An aspartate sits on a loop between two strands of our target, with an aromatic ring close by. The target is an NTF2 fold domain-containing protein from a Verrucomicrobiota bacterium, and the binder is a nanobody.

Target: MRAAFLTVLLAVFSANAQVKDPWTQPHALVPDKETAIKIAEAVLFPIYGEGRISGERPYKVTLTDGFWRVTGSLPPTLPGEVMFGGTFYITISQWDARVIEIGHEE

Starting nanobody: QVQLQESGGGLVQPGGSLRLSCAASGSISRGWILGWYRQAPGKQRELVAAISSVGVPPYADSVKGRFTISRDNAKNTVYLQMNSLKPEDTAVYYCTAYSFRTEERYWGQGTQVTVSS

In silico complex, binder last:
Amino acid sequence: MRAAFLTVLLAVFSANAQVKDPWTQPHALVPDKETAIKIAEAVLFPIYGEGRISGERPYKVTLTDGFWRVTGSLPPTLPGEVMFGGTFYITISQWDARVIEIGHEE
Amino acid sequence: QVQLQESGGGLVQPGGSLRLSCAASGSISRGWILGWYRQAPGKQRELVAAISSVGVPPYADSVKGRFTISRDNAKNTVYLQMNSLKPEDTAVYYCTAYSFRTEERYWGQGTQVTVSS
């Protein structure tokens, strides 16, 4: 019992000590536009609906001063059709993935 | 229009500290990014630090742990605290404000920081 308990504790401790958490590394959490788009959709879909947000593709994605900006595009119109409204926008910190600004223009 | 006015530059010995200030005139909304760039002679202007309304400010790798950017929204002012200064920090430091909505960027006139023995 005592030797088996010590062995189990050492194995658990050793396994945990080998895992490196990316949060302990000094690097950007949102390193590219693909990751920025995935975060943008994950946040926007529950708020505004997947159909609405994905219907505003192609997205415009820019990186400025360590901040990602993702915005939608207006859908194309048919002849004689009147288009109203705006598109989504979201700003995401490149470093910590924090949402700085989010909304949808109407 | 936004106008930016820097102050606090000067001559300092290696290991010293300086605090830069940048006062903004005009309307700066919560969605704007404020920051500092610098340009050493013969080099391209580079980002030093930027700050939004929330979250961890981005820093250039060369200044992490030594420089701290902060923002006072009531005074419409951004600060750069520069500690443990090195000769390679010698540059003209420019305050900047960027609006993602209008895609407009504004620059101050710059303030000289010289780190020399």

Every structure and verdict here is a computer's prediction, not a laboratory measurement. Numbering runs sequentially along each chain, not by an antibody scheme. The aspartate is the target's D65, and the ring is its F67. Mutations are always in the binder, and each variant is made from the working design, the best so far.

Problem. Binder I33 rests on target F67, G55 grazes target D96 and R98, and R105 forms a salt bridge with target D65. Would I33F/G55S/R105Y make predicted binding worse or better?

Solution. Much worse, with no reliable pose. Tyrosine cannot replace arginine's charge beside D65, a plausible cause, though the other mutations may contribute.

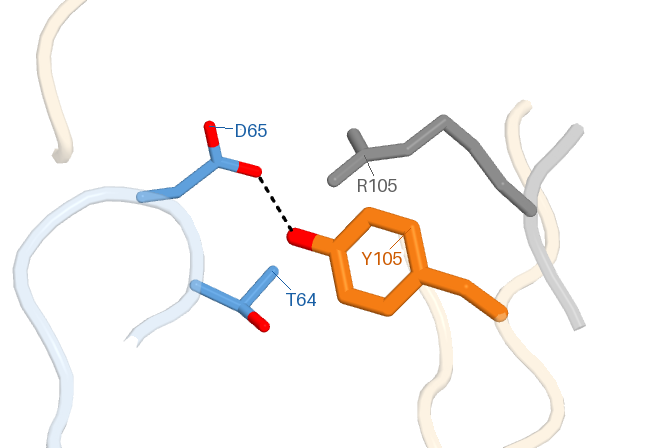
R105Y near target T64 and D65, with the old side chain gray, the new one orange and target residues blue. Only one of the repeated predictions is pictured each time, with dashes for its possible hydrogen bonds; the text goes by what most predictions agree on, which may be fewer bonds.

Problem. Binder F100 lies against target T64, F67, R69 and T91, while R105 pairs with target D65. What is the net effect of F100Y/R105V on predicted binding?

Solution. A large loss, and the complex becomes uncertain. Again the salt bridge is removed, and the added hydroxyl may also fit poorly where the ring sits.

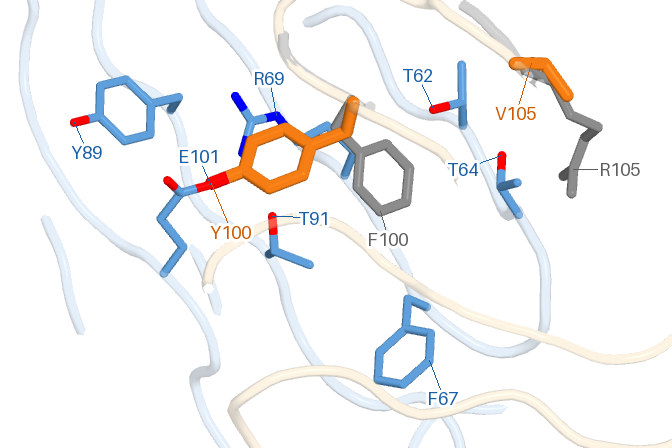
F100Y/R105V laid onto the earlier pose, near target T64, F67, R69 and T91.

Problem. Binder R30 has no steady partner, and E103 forms a salt bridge with target K60. R30Y/E103W: keep or toss?

Solution. Toss; predicted binding worsens. Y30 only brushes target I100, and W103 finds no lasting contact. Binder R101 gains a salt bridge with target E101, but this apparently fails to make up for losing K60.

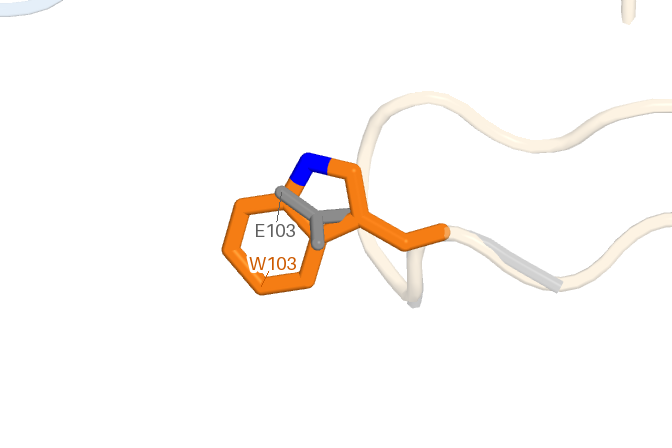
E103W, with the old binder laid onto the new pose and no target residue near enough to draw.

Problem. Binder S52 touches target F67 and I100, V54 skims target R98 and I100, and F100 covers the patch around target T91. After S52F/V54D/F100D, how well is the nanobody expected to bind?

Solution. Probably far less well, as no convincing pose emerges. Charges replace two nonpolar side chains and a ring replaces a small serine, and any of these could spoil the packing.

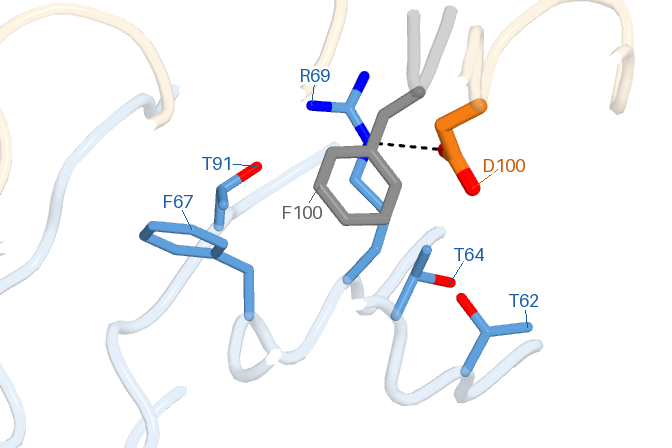
F100D among target T64, F67, R69 and T91.

Problem. Binder G55 lies at the edge of target D96 and R98, Y98 leans on target T64, and R105 pairs with target D65. Would G55E/Y98H/R105D weaken or strengthen modelled binding?

Solution. Weaken it greatly, leaving the placement in doubt. D105 would face D65 with a like charge, so repulsion is a reasonable suspect among the three changes.

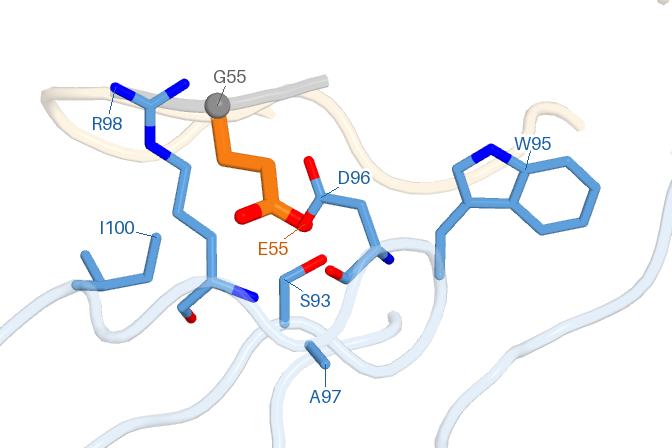
G55E laid onto the earlier pose, near target W95, D96 and R98.

Problem. Binder G31 only just reaches target E101, and binder R101 only just reaches target R69. What net change in predicted binding comes from G31R/R101W?

Solution. Essentially none, so the working design stays. R31 forms a salt bridge with target E101, and W101 settles against target Y89 and E101. These attractive contacts do not explain the flat result.

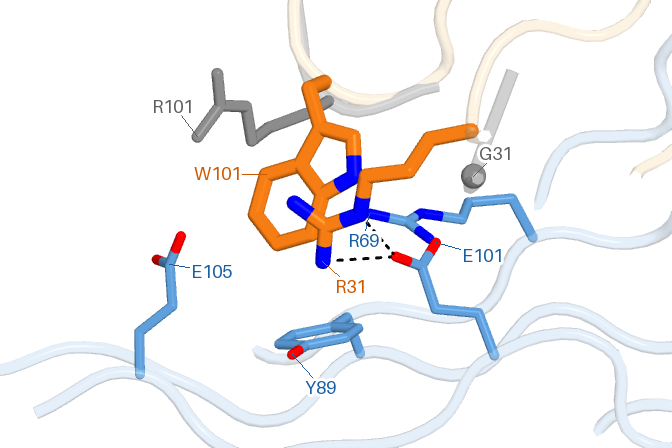
G31R/R101W near target R69, Y89, E101 and E105.

Problem. Binder P58 rests on target G66 and F67, Y98 on target T64, and F100 on the neighboring strand surface. Keep or toss P58N/Y98Q/F100N?

Solution. Toss; predicted binding falls sharply, with no dependable pose. Trading two aromatic rings for amides probably strips away useful packing. The effect of P58N cannot be separated out.

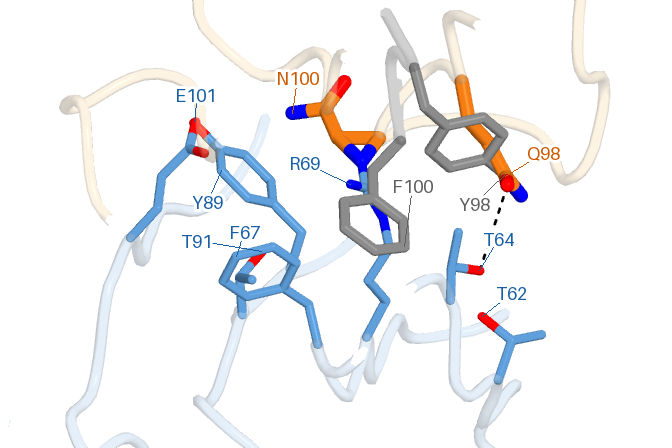
Y98Q/F100N near target T64, F67, R69 and T91.

Problem. Binder P57, in CDR2, makes no consistent contact with the target. After P57A, how does predicted binding compare?

Solution. Probably better than before, and this becomes the working design. A57 makes no steady contact either, but its neighbor V56 leaves target W95 and D96, giving up a backbone hydrogen bond, and settles on target F67, R98 and I100. Removing proline's backbone constraint likely lets the loop find a better seat.

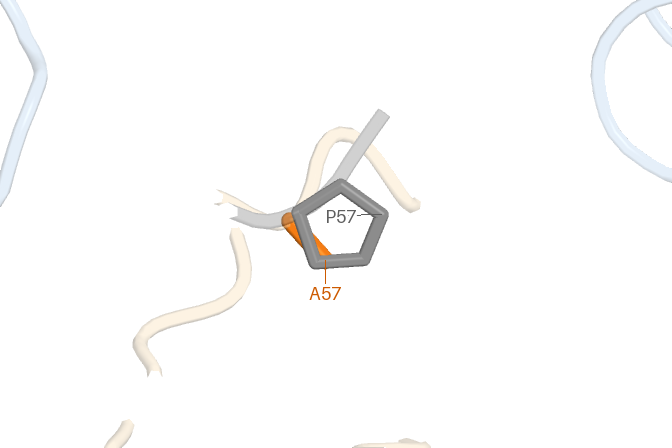
P57A, with the old binder laid onto the new pose and no target residue within drawing range.

Problem. Binder I28 and S99 have no steady partners, while I33 touches target F67. Would I28T/I33L/S99N be predicted to bind worse or better?

Solution. Better, and all three mutations carry forward. L33 reaches target D65 as well as F67, while T28 and N99 make no lasting contact. Binder P58 loses target G66, and F100 loses target T64. Leucine, branching farther from the backbone, may fit this spot better, though it is not tested alone.

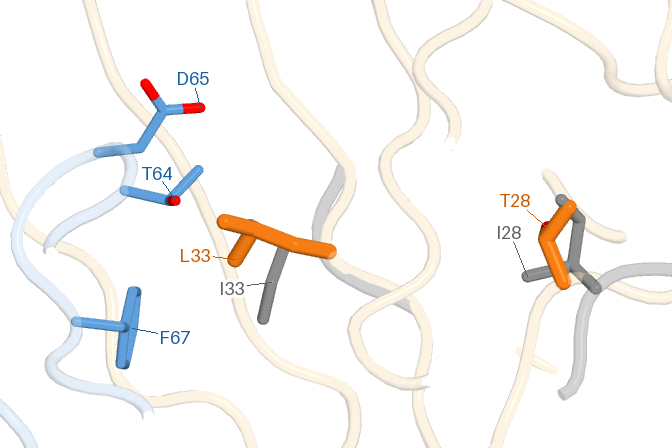
I28T/I33L, with target T64, D65 and F67.

Problem. Binder A50 grazes target D65, V56 sits on target F67, R98 and I100, and R105 bridges to D65. What is the net predicted effect of A50I/V56M/R105L?

Solution. A heavy loss, without a trustworthy complex. D65 loses its charged partner and may be crowded by isoleucine, while methionine may overfill valine's place.

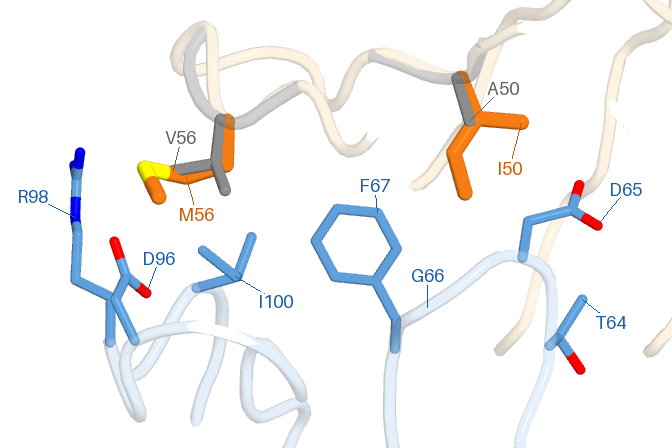
A50I/V56M laid onto the earlier pose, near target D65, F67, R98 and I100.

Problem. Binder V56 and P58 both touch target F67, with V56 also on target R98 and I100, and E103 pairs with target K60. V56F/P58E/E103F: keep or toss?

Solution. Toss; modelled binding is far worse, and the pose is unresolved. The K60 salt bridge is removed, a glutamate is introduced near acidic D65, and position 56 grows bulky. Each could be costly.

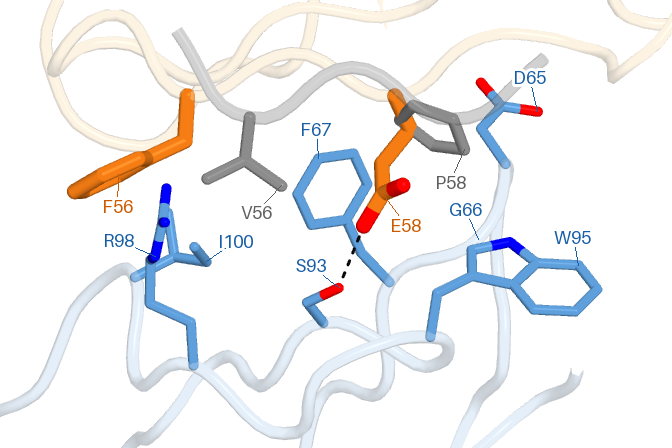
V56F/P58E near target D65, F67, R98 and I100.

Problem. Binder P58 rests on target F67, and R101 lightly touches target R69 and E105. After P58N/R101Y, how well should the nanobody bind?

Solution. Better, by prediction, so both mutations join the working design. N58 keeps the F67 contact and hydrogen bonds to the backbone of D65. Y101 lies against target Y89 and hydrogen bonds to target E101, and binder L33 now reaches target T64. Both new residues combine packing with a hydrogen bond, so either may be responsible. The earlier loss involving P58N probably came from its companions.

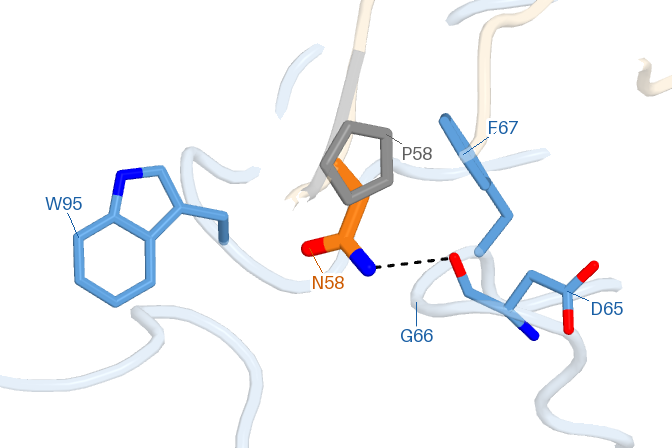
P58N beside target D65, G66 and F67.

Problem. Binder A50 now sits against target D65, and F100 against target F67, R69 and T91. Would A50G/F100I make computed binding worse or better?

Solution. Far worse, with no credible pose. Glycine removes a methyl group beside D65, and isoleucine lacks phenylalanine's flat face. Being hydrophobic may not be enough at position 100, although A50G clouds that reading.

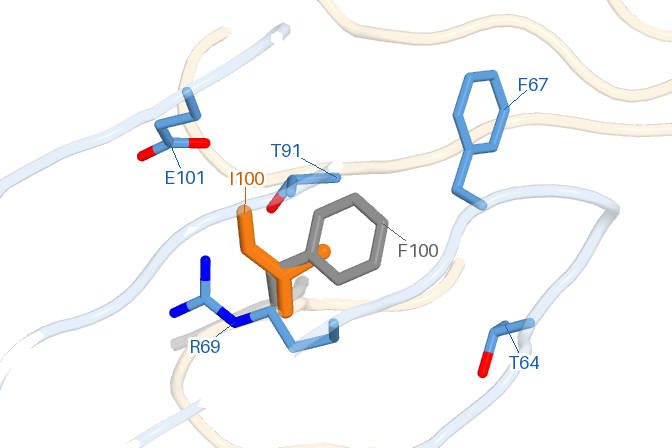
F100I near target F67, R69 and T91.

Problem. Binder Y98 leans on target T64. What is the net effect of Y98F on predicted binding?

Solution. No appreciable effect, and the working design keeps its tyrosine. F98 touches T64 too, suggesting that the ring makes the contact and the hydroxyl adds little.

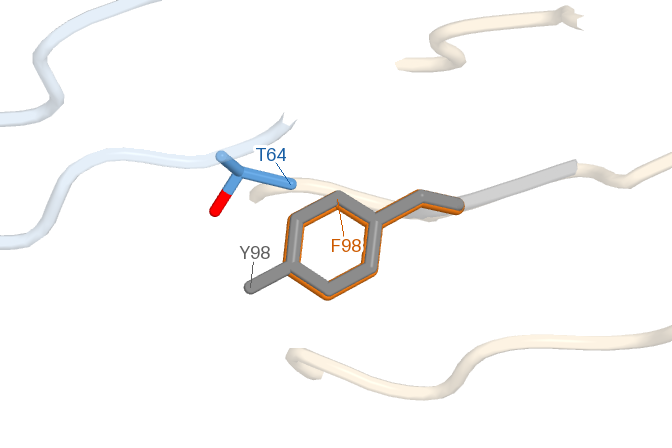
Y98F beside target T64.

Problem. In the working design, binder R30 now forms a salt bridge with target E101. Binder L33 spans target T64, D65 and F67, and Y101 engages target Y89 and E101. Keep or toss R30G/L33I/Y101R?

Solution. Toss; predicted binding declines. G30 has no steady partner, I33 retains only F67, and R101 merely brushes target E105. Binder S52 picks up target I100, apparently too little to offset these losses.

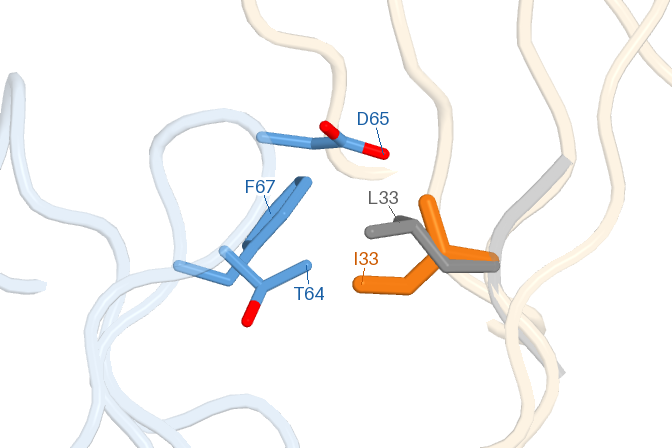
L33I near target T64, D65 and F67, with the old binder laid onto the new pose.

Problem. Binder L33 lies across target T64, D65 and F67, V56 rests on target R98 and I100, and E103 pairs with target K60. After L33I/V56D/E103Q, what binding do we expect?

Solution. Probably much weaker than before. I33 again holds only F67, neutral Q103 loses K60, and binder N58 slips off F67. D56 touches target F67 and I100, hydrogen bonds to target S93 and forms a salt bridge with target R98, but it also approaches the like charge of target D96. That repulsion and the lost contacts likely outweigh the gains.

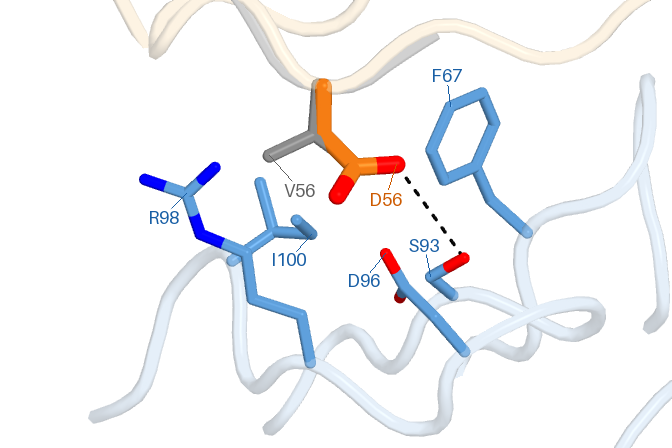
V56D among target F67, S93, D96, R98 and I100.

Problem. Binder L33 covers target T64, D65 and F67, Y101 meets target Y89 and E101, and E103 bridges to target K60. Would L33I/Y101Q/E103V lower or raise predicted binding?

Solution. Lower it greatly. I33 keeps just F67, and V103 has no steady contact. Q101 trades tyrosine's partners for a hydrogen bond to target E105, while binder S52 gains target I100. Thinner packing and the missing salt bridge are the likely costs.

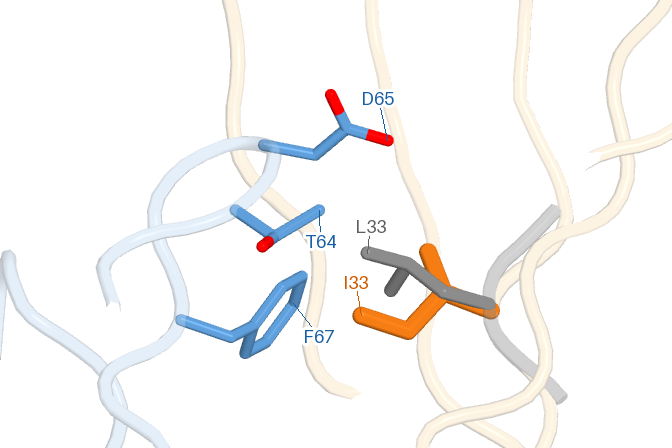
L33I beside target T64, D65 and F67.

Problem. Binder R30 pairs with target E101, L33 touches target T64, D65 and F67, and F100 lies on target F67, R69 and T91. What is the net effect of R30N/L33F/F100Y on modelled binding?

Solution. A large loss, and the pose shifts. N30 gives up the salt bridge, and F33 contacts target T64, F67 and T91 but not D65. Y100 keeps R69 but leaves F67 and T91 to lean on and hydrogen bond with target E101, while binder Y101 loses target Y89. The larger side chains may push each other out of place.

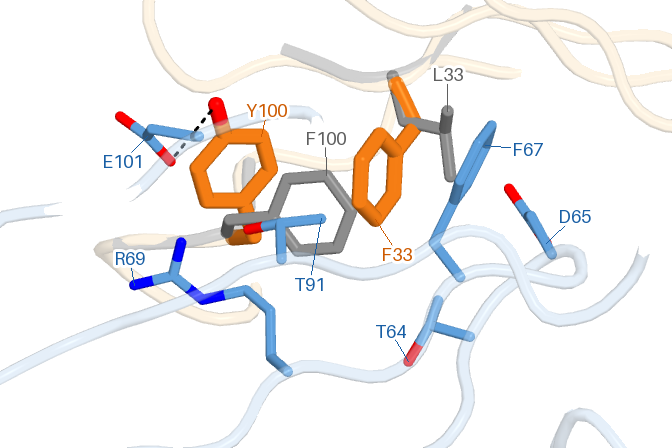
L33F/F100Y near target F67, R69, T91 and E101, with the old binder laid onto the new pose.

The best design overall carries I28T/I33L/P57A/P58N/S99N/R101Y. It is predicted to bind far better than the starting nanobody, with a confidently modelled interface.

Final nanobody: QVQLQESGGGLVQPGGSLRLSCAASGSTSRGWLLGWYRQAPGKQRELVAAISSVGVANYADSVKGRFTISRDNAKNTVYLQMNSLKPEDTAVYYCTAYNFYTEERYWGQGTQVTVSS

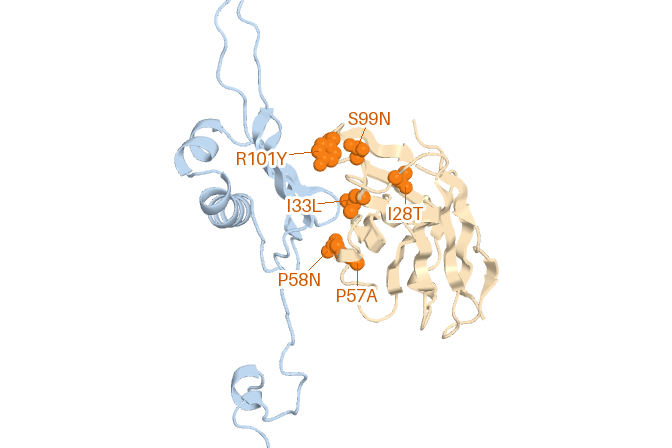
The final complex, with the target pale blue, the binder pale orange and side chains that differ from the start as orange spheres.

So what does this target want? The predictions favor surrounding its D65 with the binder's R105 for charge, Y37 for a hydrogen bond, and L47 and A50 for close packing. They favor leucine at binder position 33, spanning target T64, D65 and F67, and asparagine at 58, touching F67 while bonding to the D65 backbone. In CDR2, compact S52, V54 and V56 cover target F67, R98 and I100, and alanine is preferred to proline at 57.

In CDR3, they favor tyrosine or phenylalanine at 98 against target T64, phenylalanine at 100 against target F67, R69 and T91, and tyrosine at 101 against target Y89 and E101. Further salt bridges join binder E103 to target K60 and binder R30 to target E101.

The predictions disfavor replacing binder R105, E103 or F100: every variant that does so fares worse, although each carries other mutations too. With the same caution, they argue against isoleucine or phenylalanine at 33, and against bulk or negative charge at 56.